Editing a minibinder against a Cupin 2 conserved barrel domain-containing protein

The surface this binder covered on the Cupin 2 conserved barrel domain-containing protein consisted mainly of two strands, one at the N-terminus and one much later in the chain, plus their adjoining loops. The first carried basic side chains, while the second ran from hydrophobic residues into a row of glutamates.

Target sequence: MKRVYSNVDQGALLLTICHFSDITESRKDLSPESECLQAAAKKIPPGTKFRPHRHNEVVRNTRHTQEAWVVLQGRVLAKFYDLDDQIILEEELSAGSCAIVYRAGHGFEVLEDETVLYEFKSGPYFGSETDKEFID

Starting 73-residue minibinder: VTELSAPVYIDSDGQIYYADDDTKIYFAPGSSVNLPGDDDVPEYSDDDYLLYDDDDKIIFRDKDGTIYLRYLN

In silico complex, binder last:
């Protein structure tokens, strides 16, 4: 599992990358507890049951949109940018790769036909005009 | 691309980076980078700033702005 930190803001955590081969434990927490996008990888034997439940309502105040991607098939070249919009990481992602961005700029280049991924991000969504700014 | 010391390189724009397998990590312009596997690489301390870590290595910047790559055994 890989973690990348800011050069600009004293080692602030920018992102986590977990490839499928990194998942060797029964539970791997991917994001720190302090981040609003909570993610974990689980390795679950057959016959395991989880007791049905629902979460209590909790008021949360957050300012960062945080995102995660899970590649299902194909390949992408992911590019990540520091808080000053300088490129900081390029990483190829393939089937079973997960990337979590807490506060970094990012973009993708699709390297393979039939590339499919899930994208998750914190909400609510307020429309495309207020959501993002582009990095050149 | 010019190899400064494997696995550290400089691109045509003068930007220094580490590259290994599918990973490419860029350093800030003007960075001074210490070579991987150098026995003179200092230990990471509370006064240093992490830039990257995985199961095998850390990359950090000291207070003087020098970047080190240290392998974890």
């Amino acid at each position: 599992m890989k973690r990348v930190y800011s050069n600009v803001d004293q080692g602030a955590l920018l992102l986590t990358i977990c490839h499928f081969s990194d998942i060797t434990e029964s539970r791997k927490d991917l994001s720190p507890e302090s981040e609003c996008l909570q993610a974990a990888a689980k390795k679950i034997p057959p016959g395991t049951k989880f007791r049905p439940h629902r979460h209590n309502e909790v008021v949360r105040n957050t300012r960062h949109t945080q995102e995660a991607w899970v590649v299902l098939q194909g390949r992408v070249l992911a590019k990540f940018y520091d808080l000053d919009d300088q490129i900081i990481l390029e990483e190829e992602l393939s089937a079973g790769s997960c990337a979590i961005v807490y506060r970094a700029g990012h973009g993708f280049e699709v390297l393979e036909d039939e590339t499919v991924l899930y994208e998750f991000k914190s909400g609510p969504y307020f429309g495309s005009e207020t959501d993002k700014e582009f990095i050149d | 691309v010019t190899e400064l010391s494997a696995p550290v390189y400089i691109d045509s724009d003068g930007q220094i980076y580490y590259a290994d397998d599918d990973t490419k990590i860029y350093f800030a312009p003007g960075s001074s980078v210490n070579l991987p596997g150098d026995d003179d690489v200092p230990e990471y301390s509370d006064d240093d700033y992490l830039l990257y870590d995985d199961d095998d290595k850390i990359i950090f910047r000291d207070k003087d702005g020098t970047i080190y790559l240290r392998y974890l055994n």

All structures and binding outcomes here were computed, and none was measured.

At the start, binder Asp22, Lys24 and Tyr26 made backbone hydrogen bonds with target Glu92, Glu90 and Ile88, respectively. Binder Leu51 and Asp53 paired likewise with target Tyr5 and Arg3. A script chose the edits, applying each set to the binder that was then the running best.

1. Asp22Thr/Ile25Val/Asp38Pro made predicted binding much weaker than the start. Binder Asp22 had sat against target Glu92, Ile25 had grazed target Ile88 and Leu89, and Asp38 had no regular partner. The candidate could not be placed reliably, leaving the cause open.

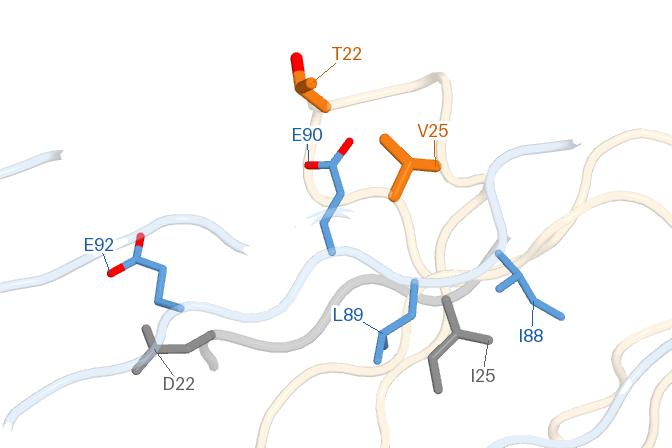
Asp22Thr/Ile25Val overlaid on the earlier pose, with old side chains gray, new ones orange, and target Ile88, Leu89, Glu90 and Glu92 blue. Throughout, dashed lines are the polar contacts of just the one model drawn; only those that persist from model to model count as bonds in the text.

2. Pro7Asn/Asp22Thr/Tyr49Ile was favored by the calculation and became the running best. Binder Thr22 kept the backbone bond to target Glu92 without putting a negative charge beside it, plausibly easing repulsion. Ile49 still lay against target Gln10 but lacked tyrosine's hydrogen bond, and binder position 7 stayed off the interface. Target Lys2 traded a hydrogen bond with binder Thr23 for one with Tyr52 and gained a salt bridge to Asp54, though binder Lys57 now sat close by.

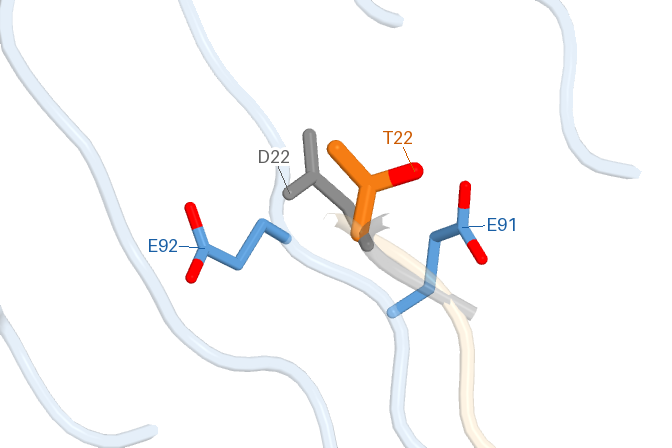
Asp22Thr beside target Glu91 and Glu92.

3. With Gln15Arg/Ile25Val/Ile67Val, predicted binding was far weaker. Of the three binder residues, only Ile25 had even brushed the target. No dependable complex emerged, and the earlier contacts did not explain the drop.

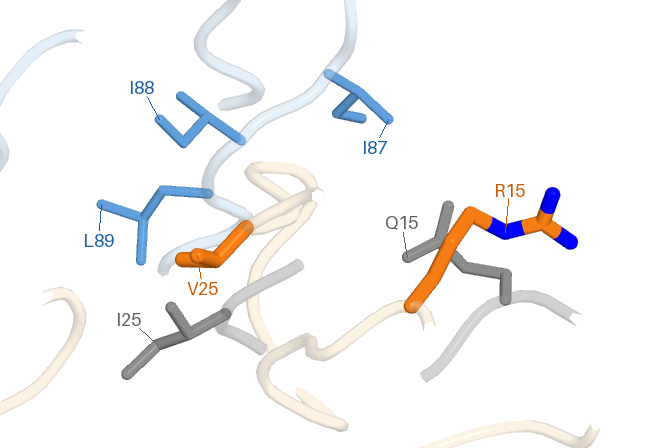
Ile25Val and Gln15Arg superimposed on the earlier pose, with target Ile87, Ile88 and Leu89.

4. Val8Thr/Tyr44Lys/Ile67Val gave stronger predicted binding, and all three edits joined the running best. None of these positions touched the target consistently, before or after. Binder Lys57 no longer crowded target Lys2, but hydrogen bonds from binder Tyr52 to that lysine and from Arg61 to the backbone of target Asn7 disappeared. The contacts offered no clear reason for the gain.

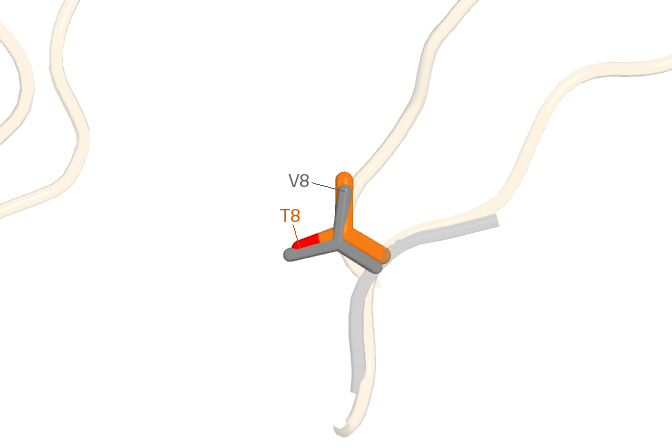
Val8Thr, with no target residue near enough to show.

5. Lys24Arg/Tyr26Phe/Asp54Val was strongly disfavored by the calculation. Binder Arg24 gained a salt bridge to target Glu90, while Phe26, lacking a hydroxyl, lost its hydrogen bond there and added contact with target Leu89. Val54 still touched target Lys2 but could not pair with its charge, a likely contributor to the loss.

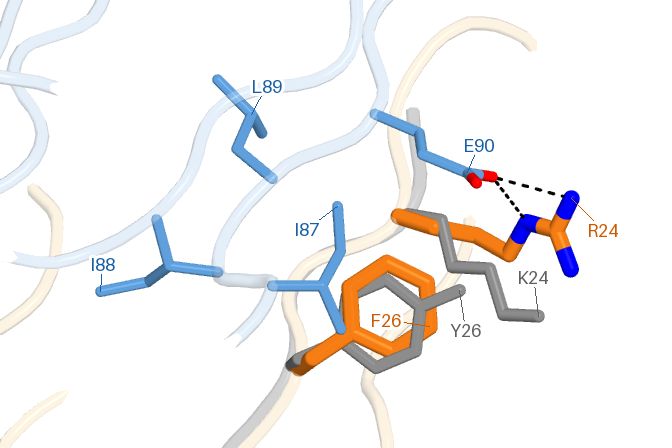
Tyr26Phe and Lys24Arg along target Ile87 to Glu90.

6. Lys24Glu/Ile49Leu/Leu50Ala left predicted binding much weaker. The original side chains had rested on target Glu90, Gln10 and Tyr5, respectively. The new arrangement was uncertain, but an acid beside target Glu90 could have been repelled, and alanine would have offered target Tyr5 less surface.

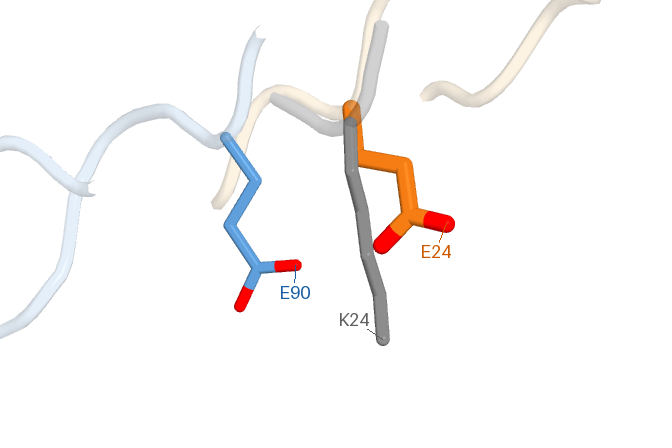
Lys24Glu next to target Glu90.

7. For Leu50Ala/Asp53Asn/Arg61Asp, predicted binding was also far weaker. Binder Leu50 had leaned on target Tyr5, Asp53 had formed a salt bridge with target Arg3, and Arg61 had hydrogen-bonded to target Asn7. The edits may have undermined all three, although there was no trustworthy structure to check.

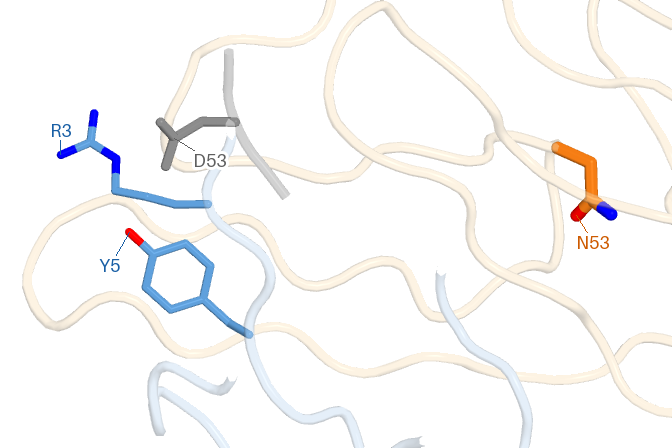
Asp53Asn overlaid on the earlier pose, near target Arg3 and Tyr5.

8. Thr22Ser/Thr23Lys/Asp53Trp was disfavored by the calculation. Binder Ser22 kept its backbone bond, but Lys23 gave up the hydrogen bond to target Glu91 and brought positive charge near target Lys2. Trp53 spread over target Met1, Lys2, Arg3 and Tyr5. That wider contact apparently did not offset the losses, which included the salt bridges from binder positions 53 and 54.

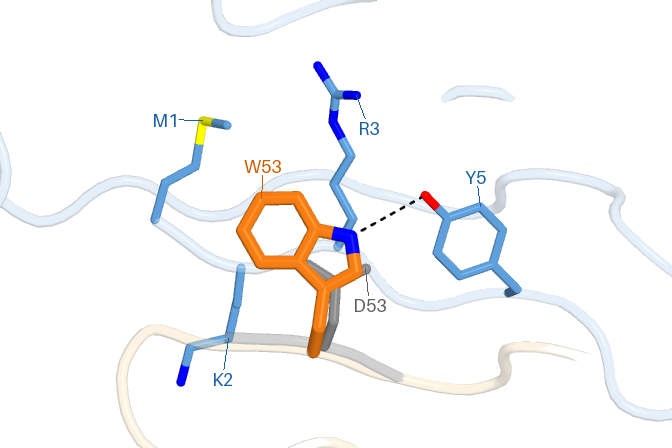
Asp53Trp among target Met1, Lys2, Arg3 and Tyr5.

9. Ala28Ile/Tyr52His/Asp55Glu led to weaker predicted binding. Binder Ile28 still met target Asn7, and His52 still met target Lys2 and Val4. Glu55 escaped the like charge of target Asp22 and bonded to the backbone of target Met1. The only evident cost was the hydrogen bond between binder Asp53 and target Tyr5, at best a partial explanation.

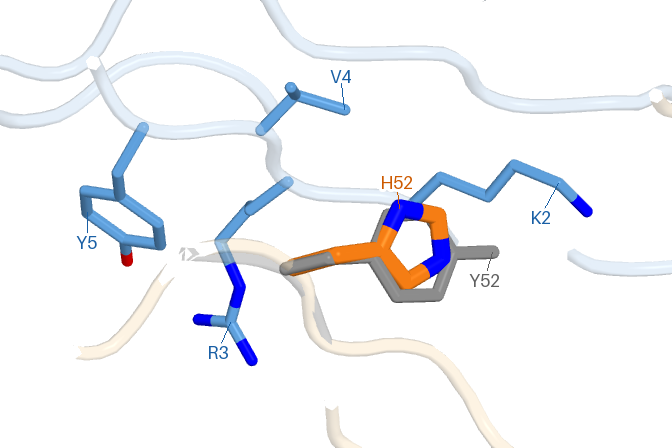
Tyr52His alongside target Lys2 to Tyr5.

10. After Ile25Val/Tyr26Trp/Asp53Glu, predicted binding was weaker. Binder Val25 remained marginal to the interface, and Glu53 preserved the bonds to target Arg3 and Tyr5. Trp26 reached target Leu89 but lost the hydrogen bond to target Glu90. With most contacts intact, the larger side chains may simply have fitted less well.

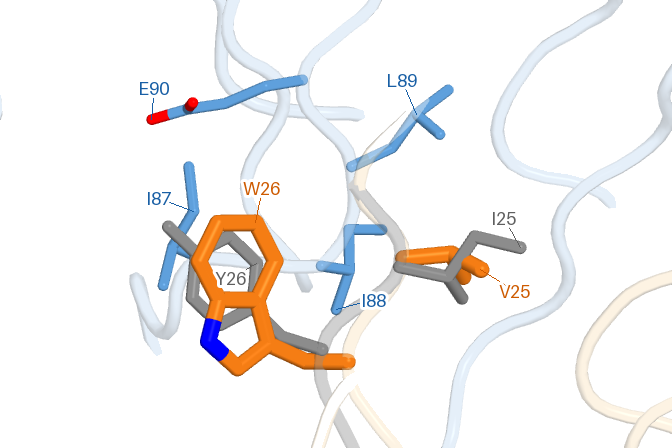
Tyr26Trp and Ile25Val with target Ile87 to Glu90.

11. Leu51Met/Asp53Glu/Asp54Glu was disfavored in the calculation. Both lengthened acids kept their salt bridges, yet target Asn7 lost its packing against binder position 51 and its hydrogen bond from binder Arg61. Matching the charges seemed insufficient by itself.

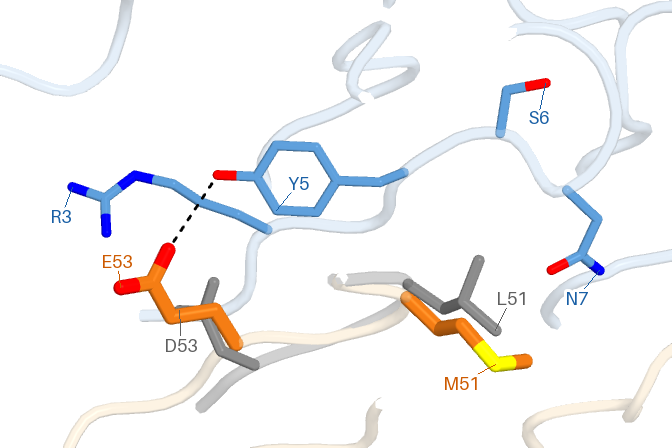
Asp53Glu and Leu51Met near target Arg3, Tyr5 and Asn7.

12. Tyr26His/Ala28Gln/Leu51Ala weakened predicted binding greatly. Binder Tyr26 had covered target Ile87, Ile88 and Glu90, while Ala28 and Leu51 had both touched target Asn7. No binding geometry could be assigned with confidence, but reduced hydrophobic surface on both pairing strands was a plausible cause.

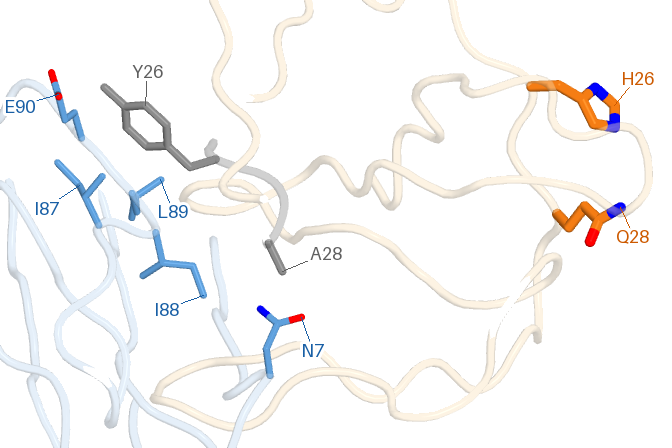
Tyr26His/Ala28Gln superimposed on the earlier pose, with target Asn7 and Ile87 to Glu90.

13. Tyr26Phe/Ala28Arg/Ile49Phe left predicted binding essentially unchanged, and the edits were not kept. Binder Phe26 again exchanged the hydrogen bond to target Glu90 for contact with target Leu89, and binder Lys24 lost its packing against that glutamate. Arg28 added salt bridges to target Asp82 and Asp84, while Phe49 stayed on target Gln10. Either the tyrosine hydroxyl mattered little or the gains balanced its loss.

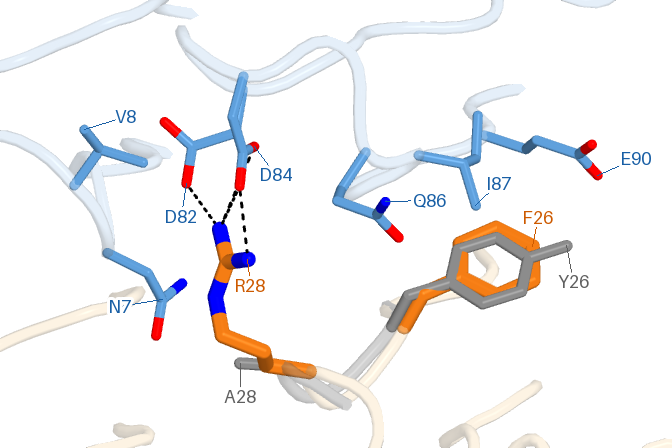
Tyr26Phe/Ala28Arg with target Asn7, Asp82, Asp84, Ile87 and Glu90.

14. Thr22Asp/Ser31Thr/Arg61Lys produced weaker predicted binding. Restoring binder Asp22 put an acid back beside target Glu92, and Lys61 only skimmed target Asn7, where arginine had made a hydrogen bond. Thr31 had no lasting contact, and binder Asp54 lost its salt bridge. This fitted the repulsion inferred from candidate 2 without isolating it.

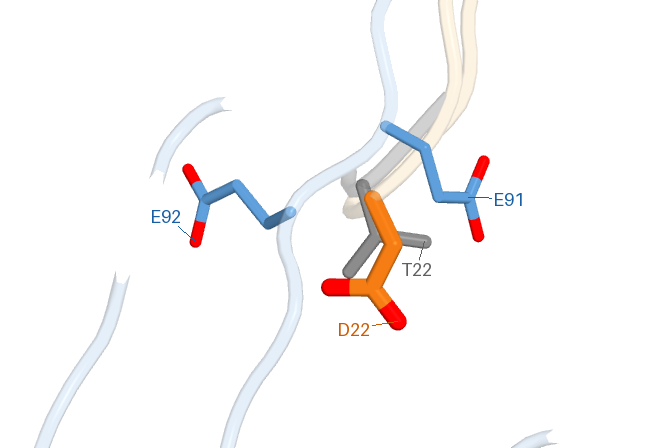
Thr22Asp beside target Glu91 and Glu92.

15. Tyr26Ala/Ala28Asp/Leu50Ile was heavily disfavored by the calculation. Binder Ala26 retained the backbone bond but lost all the ring's contacts with target Ile87, Ile88 and Glu90. Asp28 and Ile50 still touched target Asn7 and Tyr5, respectively, making the missing ring the likeliest cause.

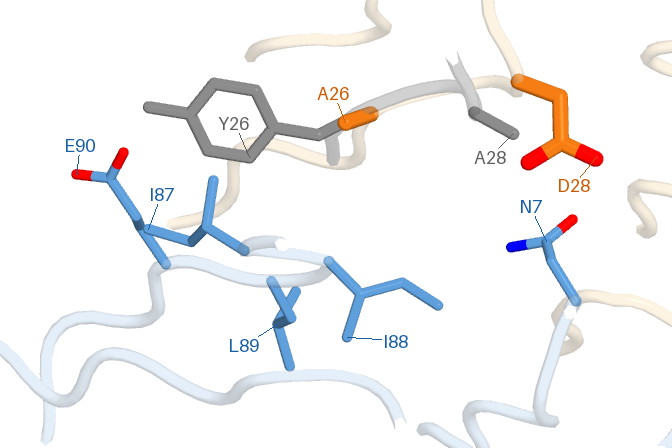
Tyr26Ala/Ala28Asp with target Asn7 and Ile87 to Glu90.

16. With Ala28Ser/Leu51Val/Asp53Met, predicted binding came out weaker. Binder Ser28 and Val51 maintained contact with target Asn7. Met53 kept only its backbone bond, losing the salt bridge to target Arg3 and the hydrogen bond to target Tyr5. New bonds from binder Asp55 and Arg61 to the target backbone apparently could not compensate.

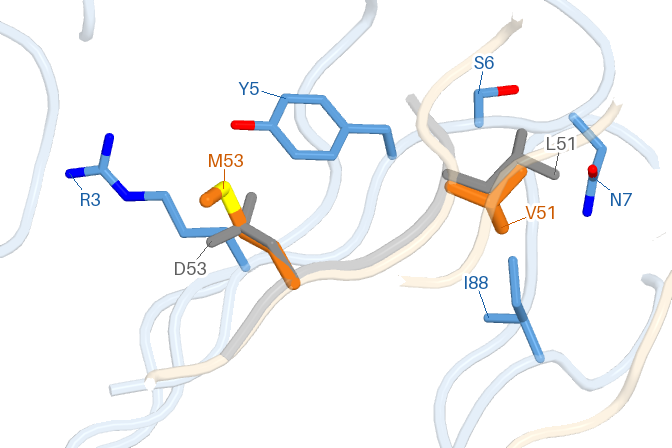
Leu51Val/Asp53Met near target Arg3, Tyr5 and Asn7.

17. Thr23Ala/Lys24Tyr/Arg61His made predicted binding far weaker. Binder Ala23 had no hydroxyl for target Glu91, Tyr24 held target Glu90 only through the backbone, and His61 scarcely reached target Asn7. Binder Asp54 also lost its salt bridge, so several polar losses probably added up.

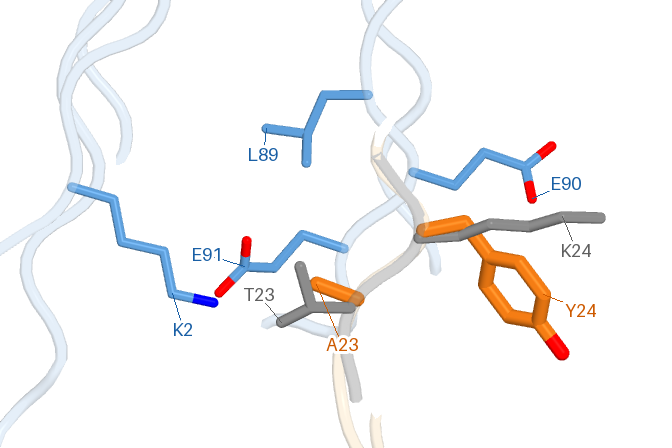
Thr23Ala/Lys24Tyr with target Lys2, Glu90 and Glu91.

18. Asp20Val/Pro29Leu/Pro36Gly was sharply disfavored by the calculation. Among these binder loop residues, only Pro29 had made even a glancing contact, with target Gln86. The candidate had no reliable placement. Removing two prolines might have loosened the loops, but the contacts gave no answer.

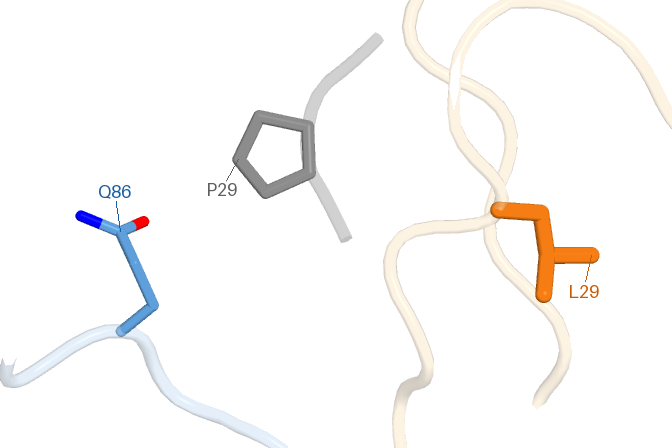
Pro29Leu overlaid on the earlier pose, near target Gln86.

19. Tyr26Phe/Pro29Ser/Asp54Trp resulted in much weaker predicted binding. Binder Phe26 behaved as before, Ser29 left target Gln86, and Trp54 lay against target Lys2 without a salt bridge. Elsewhere, hydrogen bonds formed while some packing was lost. Since candidate 13 had tolerated Phe26, suspicion fell on removing binder Asp54, as in candidate 5.

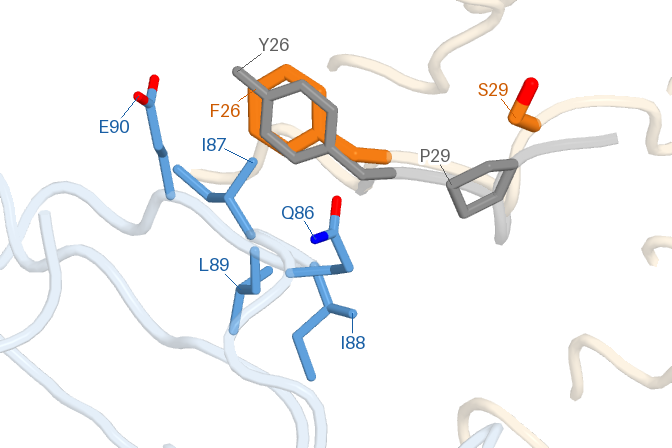
Tyr26Phe/Pro29Ser along target Gln86 to Glu90.

The overall best was candidate 4, carrying Pro7Asn/Val8Thr/Asp22Thr/Tyr44Lys/Tyr49Ile/Ile67Val. Its predicted binding was far stronger than the start's, and its interface was modelled with confidence.

Final sequence: VTELSANTYIDSDGQIYYADDTTKIYFAPGSSVNLPGDDDVPEKSDDDILLYDDDDKIIFRDKDGTVYLRYLN

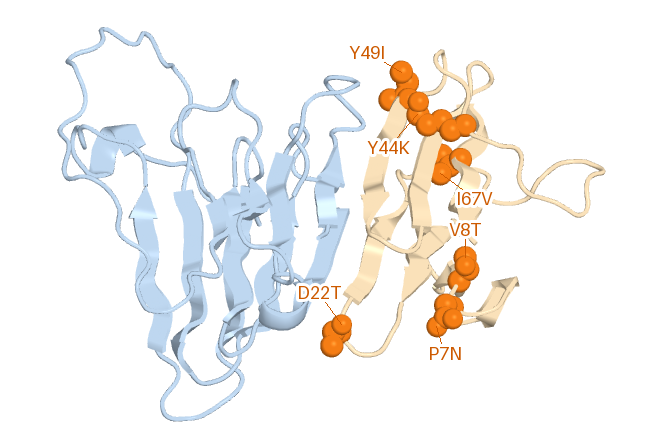
The whole final complex, with the target pale blue, the binder pale orange and side chains that differ from the start as orange spheres.

Against this target, the predictions favored backbone pairing along both strands, through binder positions 22, 24 and 26 on one and 51 and 53 on the other. Because edits came in groups, the side-chain preferences remained inferences. Facing the target's glutamates, the favored binder had neutral Thr22, hydrogen-bonding Thr23 and Lys24, with a tyrosine or perhaps phenylalanine ring at 26 over target Ile87 and Ile88. Facing the N-terminal segment, it had Asp53 and Asp54 for target Arg3 and Lys2, hydrophobic or aromatic side chains at 49 to 52, and Arg61 reaching target Asn7. The predictions argued against putting acids at binder positions 22 or 24, cutting 26, 50 or 51 down to alanine, replacing either salt-bridging aspartate, or shortening Arg61.